Student: The target is hydroxymyristoyl-ACP dehydratase from Bacteroidia, possibly just one domain of it: MKQPLYEGESIKKLIPQRMPIMMVDTFYDATPEEGHTGLTVAEDNFFCREGHFIEPGLIEHIAQSASAFAGYNAIAEGKETPIGFIGEVKNFKMNFLPKAGDRILTEIKIQSVVMNITLLTAEAKVDGNVAASCTMKIFIKE

The starting design is this 75-residue minibinder: GELPFSEKIWKDALKKFIKHTRKVVPEPDEKLAAKISQSEAFIDGKAKLSSDEAATLLLQLHFEFDPARMALEAQ

Modelled complex:
Amino acid sequence: MKQPLYEGESIKKLIPQRMPIMMVDTFYDATPEEGHTGLTVAEDNFFCREGHFIEPGLIEHIAQSASAFAGYNAIAEGKETPIGFIGEVKNFKMNFLPKAGDRILTEIKIQSVVMNITLLTAEAKVDGNVAASCTMKIFIKE
Amino acid sequence: GELPFSEKIWKDALKKFIKHTRKVVPEPDEKLAAKISQSEAFIDGKAKLSSDEAATLLLQLHFEFDPARMALEAQ
């Protein structure tokens, strides 16, 4: 298991989201184009229903993972954490629902940046199996 | 295989999220009010949304109108 760069309270340095709708607990590593995050599904998580982490929770986790990646990159460059806006989600695919207690490991990959528009892809995995994936377009305010 | 789109799950999640949002932003501005109205149209069956559209709507509602984020933007 990799040692995280940010976890616990320090994840708050990367993202503005707070409890009860905080769906990333760990940031592991990144290159400029790839970020890696984690979430252990708490039974009482806002999007945990009957012991399962539901689809809205997964898309929140992916979006907050993208936010954490942007925050990390800004900090690495000595810049303020950027303000991002969600343009759209595309090809959101759900293969299975994570269960309470599962560890979700997620990879965010930047596919292109044109002006202030960033296109990324995401894969959220449990035990190496893809639970959810999507493409996401975000707008970064400079 | 791929799980099918469940309108009920997304409608229930949007209801729960709007309830939370109304507690933390009791006087929504015009933009937030429009997003809530759009969400309610889907919830009430007056509009149809794809899985991508429901996901987009939820994220936009949260990310644009989260009080913690709004406080940071005001600085």
């Amino acid at each position: 298991m990799k040692q995280p760069l940010y976890e616990g309270e320090s994840i708050k340095k990367l993202i503005p989201q707070r409890m009860p709708i905080m769906m990333v607990d760990t940031f592991y590593d990144a290159t400029p184009e790839e970020g890696h995050t984690g979430l252990t599904v708490a039974e009482d998580n806002f999007f945990c229903r009957e012991g399962h982490f539901i689809e809205p929770g997964l898309i929140e986790h992916i979006a907050q993972s993208a936010s954490a990646f942007a925050g990390y990159n800004a900090i690495a460059e000595g810049k303020e954490t950027p303000i991002g806006f969600i343009g759209e989600v595309k090809n959101f695919k759900m293969n299975f629902l994570p269960k309470a207690g599962d560890r979700i490991l997620t990879e965010i990959k930047i596919q292109s940046v044109v002006m202030n528009i960033t296109l990324l892809t995401a894969e959220a995995k449990v035990d190496g199996n893809v639970a959810a994936s999507c493409t996401m377009k975000i707008f970064i305010k400079e | 295989g791929e799980l099918p789109f469940s309108e009920k799950i997304w409608k229930d999640a949007l209801k729960k999220f709007i309830k939370h949002t109304r507690k933390v932003v009791p006087e929504p501005d015009e933009k937030l009010a429009a997003k809530i109205s759009q969400s309610e149209a889907f919830i009430d069956g007056k509009a149809k949304l794809s899985s991508d559209e429901a996901a987009t709507l939820l994220l936009q509602l949260h990310f644009e109108f989260d009080p913690a984020r709004m406080a940071l933007e005001a600085q």

How does it sit?

Tutor: Every structure and binding outcome here is a computed prediction, and none is measured. The binder's third helix lays L59 against the target's I59, A63 and I86, while D52, T56 and Q60 hydrogen-bond to target backbone from I86 to F92. On its first helix, W10 meets the target's P56, I59 and F92. Near the binder's N-terminus, L3 pairs backbone to backbone with target M94.

Student: What happens with K8R+F17Y+E73Q in the binder?

Tutor: Predicted binding is unchanged. In the first helix, F17 touches only target I21, whereas tyrosine also reaches the target's F46 and F47 and hydrogen-bonds to its E60. Q73 loses contact with target I83, and position 8 stays out of the interface. Gains and losses may cancel. The starting design remains the incumbent, the best so far, on which each new design is built.

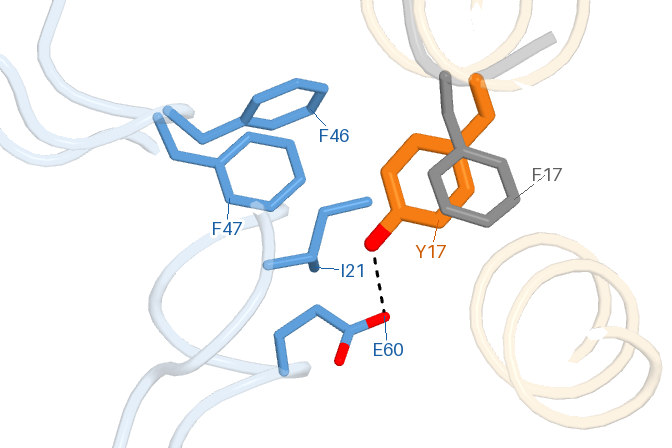
F17Y beside target I21, F46, F47 and E60, with the old side chain gray, the new one orange and target residues blue. These views use one predicted model apiece and draw its polar contacts as dashes; the description keeps to bonds found in a majority of the models.

Student: And I9L+F17M+D52T?

Tutor: These are predicted to be tolerated, with no gain. L9 still meets the target's I54 and P56, and M17 its I21, as suits swaps between hydrophobic residues. T52 stays against target V89 and K90 but lacks aspartate's hydrogen bonds to the backbone of target N91 and F92, which seem dispensable here.

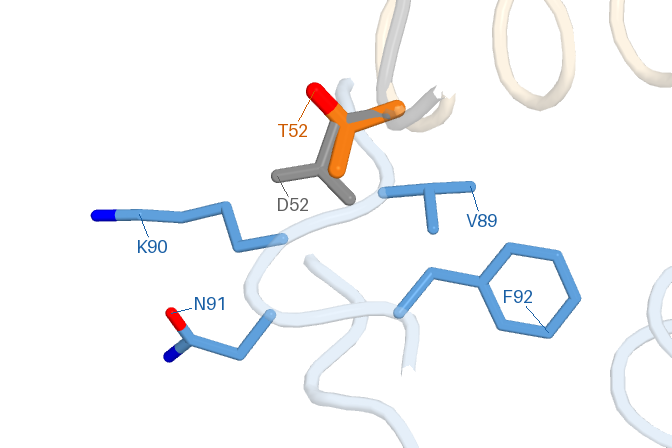
D52T with target V89, K90, N91 and F92.

Student: What about E2H+D12V+D66N?

Tutor: Predicted affinity holds steady. H2 lies against target K93 as the glutamate does, and position 66 has no lasting contact either way. V12 gives up a salt bridge and only grazes target R49, suggesting that this charge pair contributes little.

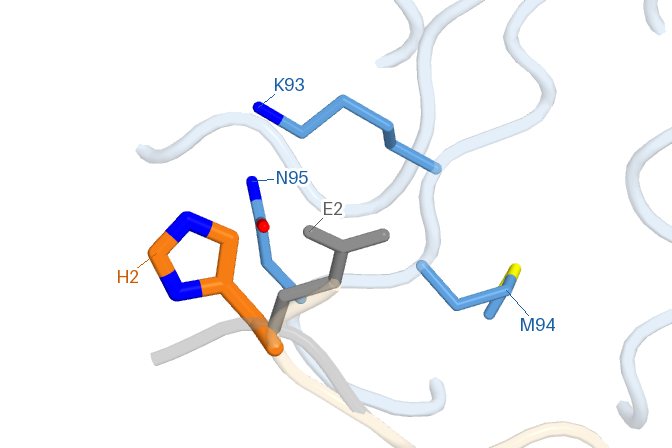
E2H near target K93, M94 and N95.

Student: How does S51R fare alone?

Tutor: It leaves predicted binding unchanged, so it is not kept. Serine, early in the third helix, only brushes target F92. Arginine forms a salt bridge with target E55 and lies along the target's F92 and M94. Binder W10 also gains a hydrogen bond to that glutamate, while binder I9 leaves target P56. The contacts don't explain why this brings no benefit.

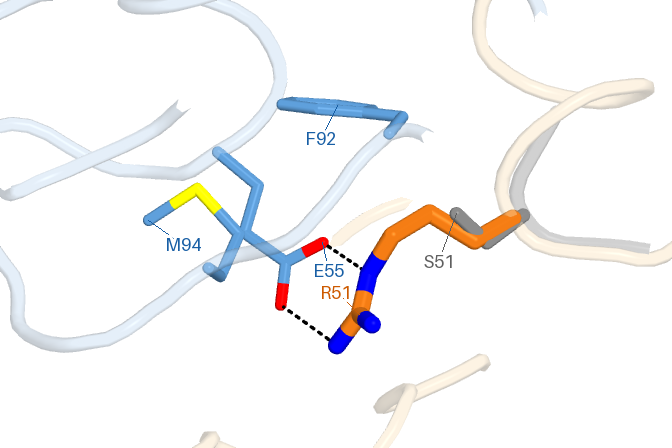
S51R with target E55, F92 and M94.

Student: What does G1T+S51V+A55W do?

Tutor: Predicted affinity decreases sharply. T1 is peripheral, like the glycine, and V51 loses serine's faint contact. A55 sits against the target's I59 and V89, and tryptophan extends from there to its E55 and F92. Binder W10 loses both of those partners, and binder D52 loses its bond to the target F92 backbone. Crowding by the large ring is a plausible cause, though no design isolates it. The swaps are dropped.

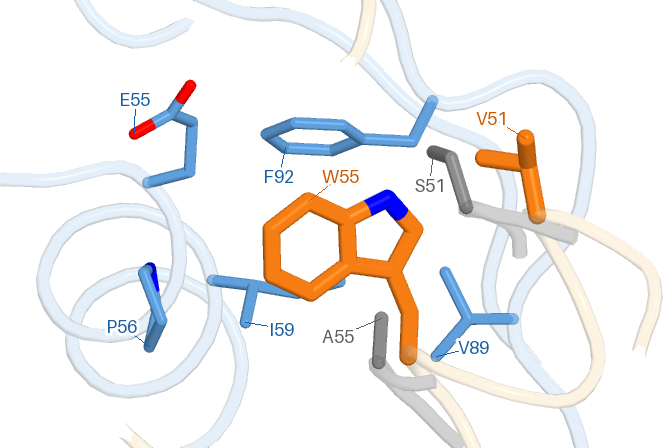
A55W and S51V among target E55, P56, I59, V89 and F92.

Student: And S51E+R69K+L72Q?

Tutor: Predicted binding stays about level. E51 touches target F92 but brings a negative charge close to target E55. Late in the third helix, K69 and Q72 both let go of target P16, and arginine's hydrogen bond to the target G84 backbone disappears. That end of the helix seems to matter little, and position 51 accepts either charge.

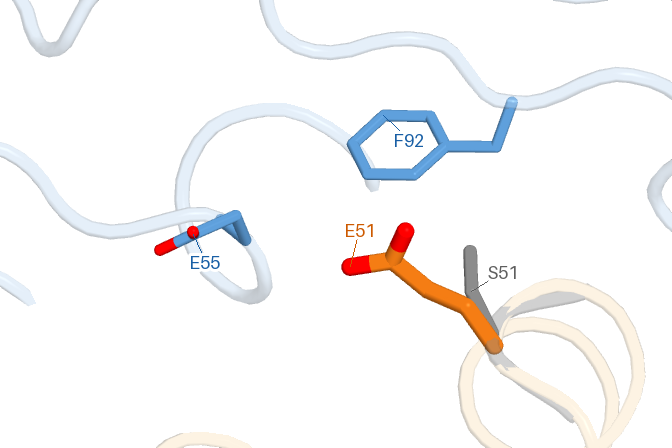
S51E beside target E55 and F92.

Student: How about A13F+L59F+H62I?

Tutor: Together they are predicted to be severely damaging, and none is kept. F13 touches target P56, as alanine does. F59 trades leucine's contacts with the target's E60 and M136 for its I62 and V89. I62 in the binder cannot make histidine's hydrogen bond to target E60, and both it and binder F17 lose target I21. Extra bulk and a lost polar partner could each hurt, but their shares cannot be separated.

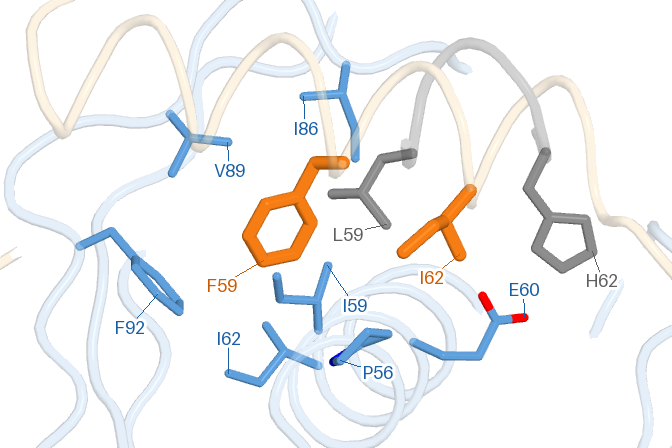
L59F and H62I with target P56, I59, E60, I62, I86, V89 and F92.

Student: What comes of K16R+S39A+S51R?

Tutor: Predicted affinity increases, and this becomes the incumbent. In the first helix, R16 keeps lysine's contact with target F46 and adds a hydrogen bond to its backbone, despite the like charge of target R49 nearby. R51 again pairs with target E55, as does binder W10 through a hydrogen bond. Position 39, in the second helix, makes no steady contact. Since S51R alone is neutral, the gain presumably needs at least one of the other swaps.

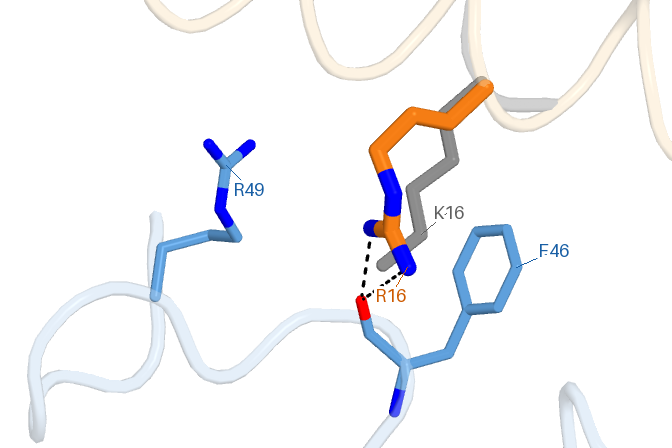
K16R next to target F46 and R49.

Student: What does R69V do to that design?

Tutor: The swap is predicted to be tolerated, without displacing the incumbent. R69 now rests against target I83, and the shorter valine has no lasting partner. As with lysine earlier, losing this position's contacts seems to cost little.

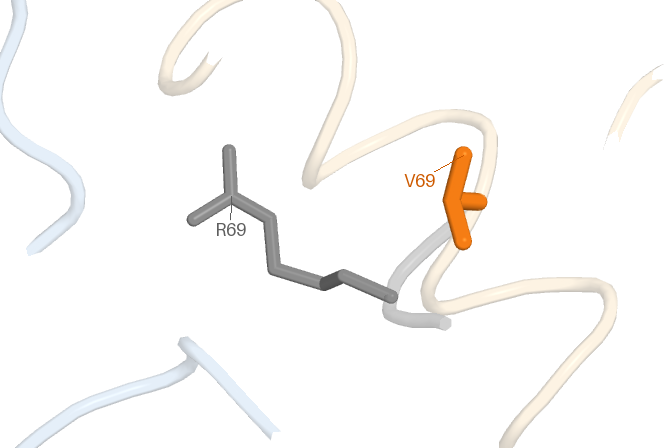
R69V, with the old binder laid onto the new pose and no target residue close enough to draw.

Student: And P67Q?

Tutor: Predicted binding is improved, giving a new incumbent. Proline makes no steady contact, and glutamine merely skims target I83. Elsewhere, binder L58, Q60 and F63 gain contact with target E60, F85 and I83 respectively, while binder T56, L59 and Q60 lose side-chain contact with target E88, M136 and I86. Proline lacks the backbone NH that a helix uses for hydrogen bonding, so replacing it may let the third helix settle differently.

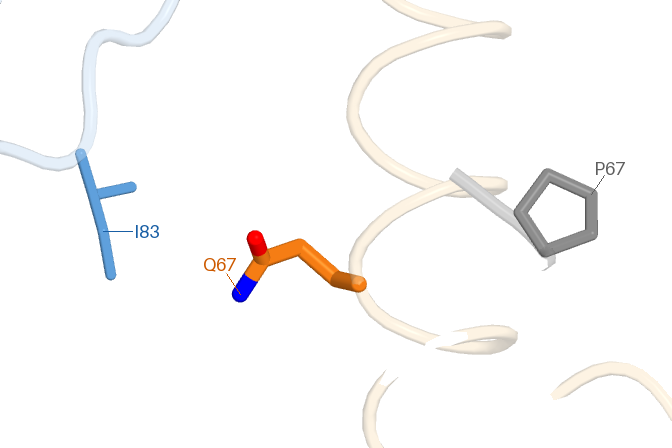
P67Q near target I83, with the old binder laid onto the new pose.

Student: What about H20N?

Tutor: There is no change in predicted affinity. Histidine and asparagine both lie against target P20 from the first helix, so the ring appears unnecessary. The incumbent keeps H20.

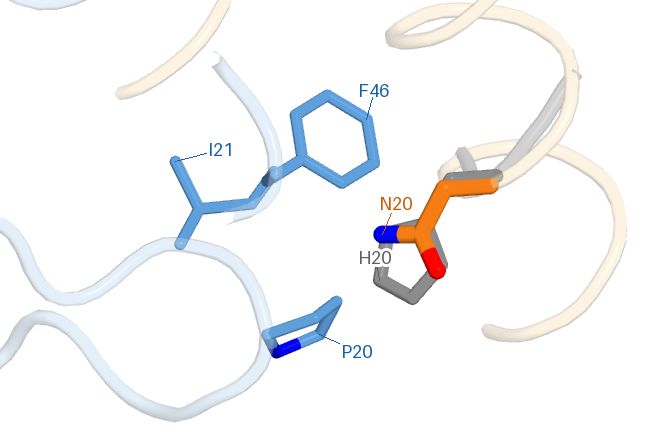
H20N with target P20, I21 and F46.

Student: And D52N?

Tutor: This too is predicted to be tolerated, and no better. Asparagine preserves the contacts with target V89 and K90 and the hydrogen bonds to the backbone of target N91 and F92. Like the earlier threonine, it suggests that the negative charge is not needed.

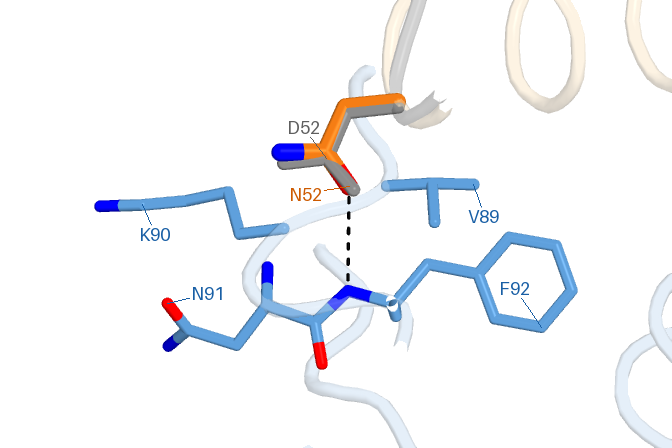
D52N with target V89, K90, N91 and F92.

Student: How does F63S turn out?

Tutor: Predicted binding is essentially unchanged. In the incumbent, this third-helix ring lies against target I83 and F85. Serine only grazes the target's G84 and F85, and binder Q60 loses its contact with the latter. The contacts don't explain why shedding so much hydrophobic surface costs so little. F63 stays.

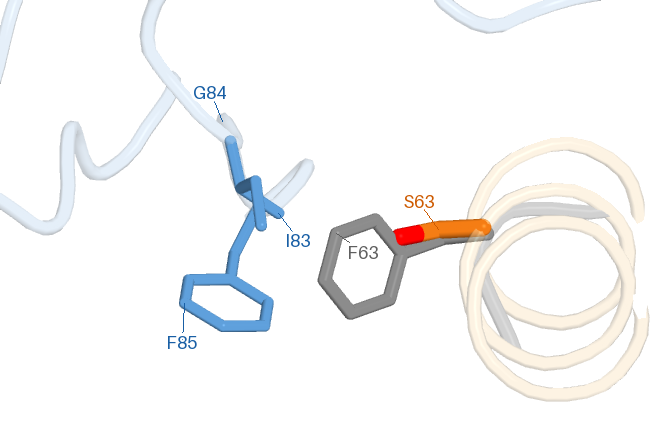
F63S by target I83, G84 and F85.

Student: What of D66E?

Tutor: Predicted affinity stays where it is. D66 now touches target Q17, and glutamate does the same with an equal charge and a longer reach. It finds no new partner, and the incumbent stands.

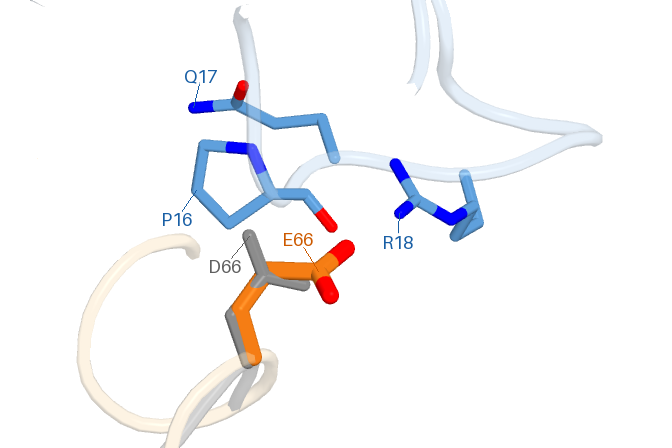
D66E near target P16, Q17 and R18.

Student: What happens with A13V+R16F+F17L?

Tutor: Predicted binding is reduced, so these are discarded. V13 adds target F47 to alanine's contact with target P56. F16 stays on target F46 but loses the backbone hydrogen bond and the contact with target R49, while L17 has only a faint hold on target I21. Binder H20, L58 and R69 lose contacts too. The first helix may seat less well, but no single swap can be blamed.

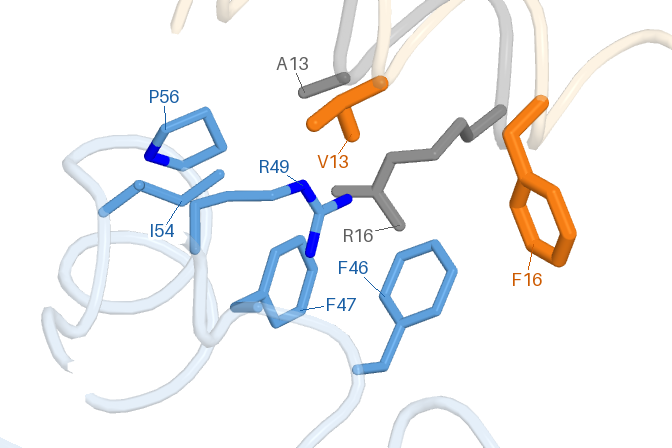
A13V and R16F with target F46, F47, R49, I54 and P56.

Student: And G1H+I9T+R16Y?

Tutor: The set is predicted to be tolerated, and the incumbent holds. H1, like glycine, just brushes target N95, and T9 keeps target I54 but loses target P56. Y16 touches the target's F46 and R49 without arginine's hydrogen bond or charge repulsion, and binder H20 gains target I21 and F46. Losing that bond is therefore unlikely to explain the previous design's decline on its own.

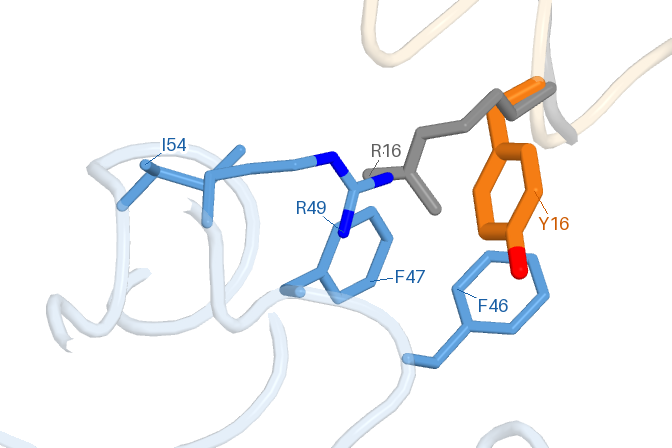
R16Y with target F46, F47, R49 and I54.

Student: Which design is best overall?

Tutor: The one carrying K16R+S39A+S51R+P67Q. Its interface is confidently modelled, and its predicted binding is greatly improved over the start: GELPFSEKIWKDALKRFIKHTRKVVPEPDEKLAAKISQAEAFIDGKAKLSRDEAATLLLQLHFEFDQARMALEAQ

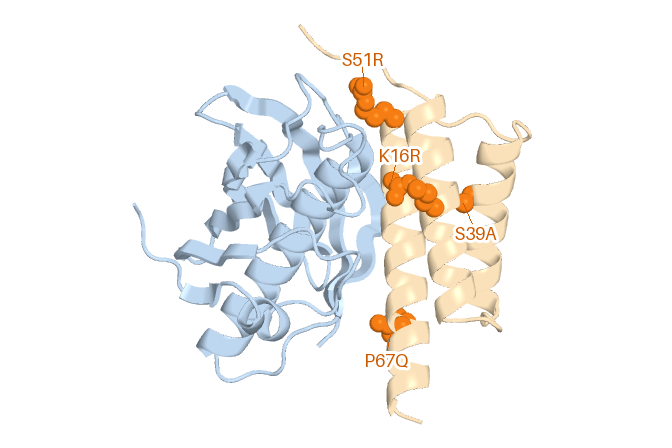
The final complex, with the target pale blue, the binder pale orange and side chains that differ from the start as orange spheres.

Student: So what does this target want from a binder?

Tutor: The predictions favor a hydrophobic center, with binder W10, A55 and L59 around the target's P56, I59, I86, V89 and F92. Polar residues flank it: binder H62 bonds to target E60, and binder D52, T56 and Q60 to target backbone. Binder L3 pairs with target M94. Of these, L3, W10, T56 and Q60 are never swapped, so their importance rests on contacts alone.

Glutamine is favored over proline at binder position 67, the only gain traced to a single swap. Arginines at 16 and 51, facing target F46 and E55, are favored as a set with A39, though tyrosine also serves at 16. Binder positions 20, 52, 63, 66 and 69 accept the substitutes tried.

The predictions argue against large aromatics at binder positions 55 and 59, removing H62, or enlarging A13, although each warning comes from combined swaps. Extra contacts alone do not ensure better predicted binding, and a snug center on an unbroken helix appears to matter more.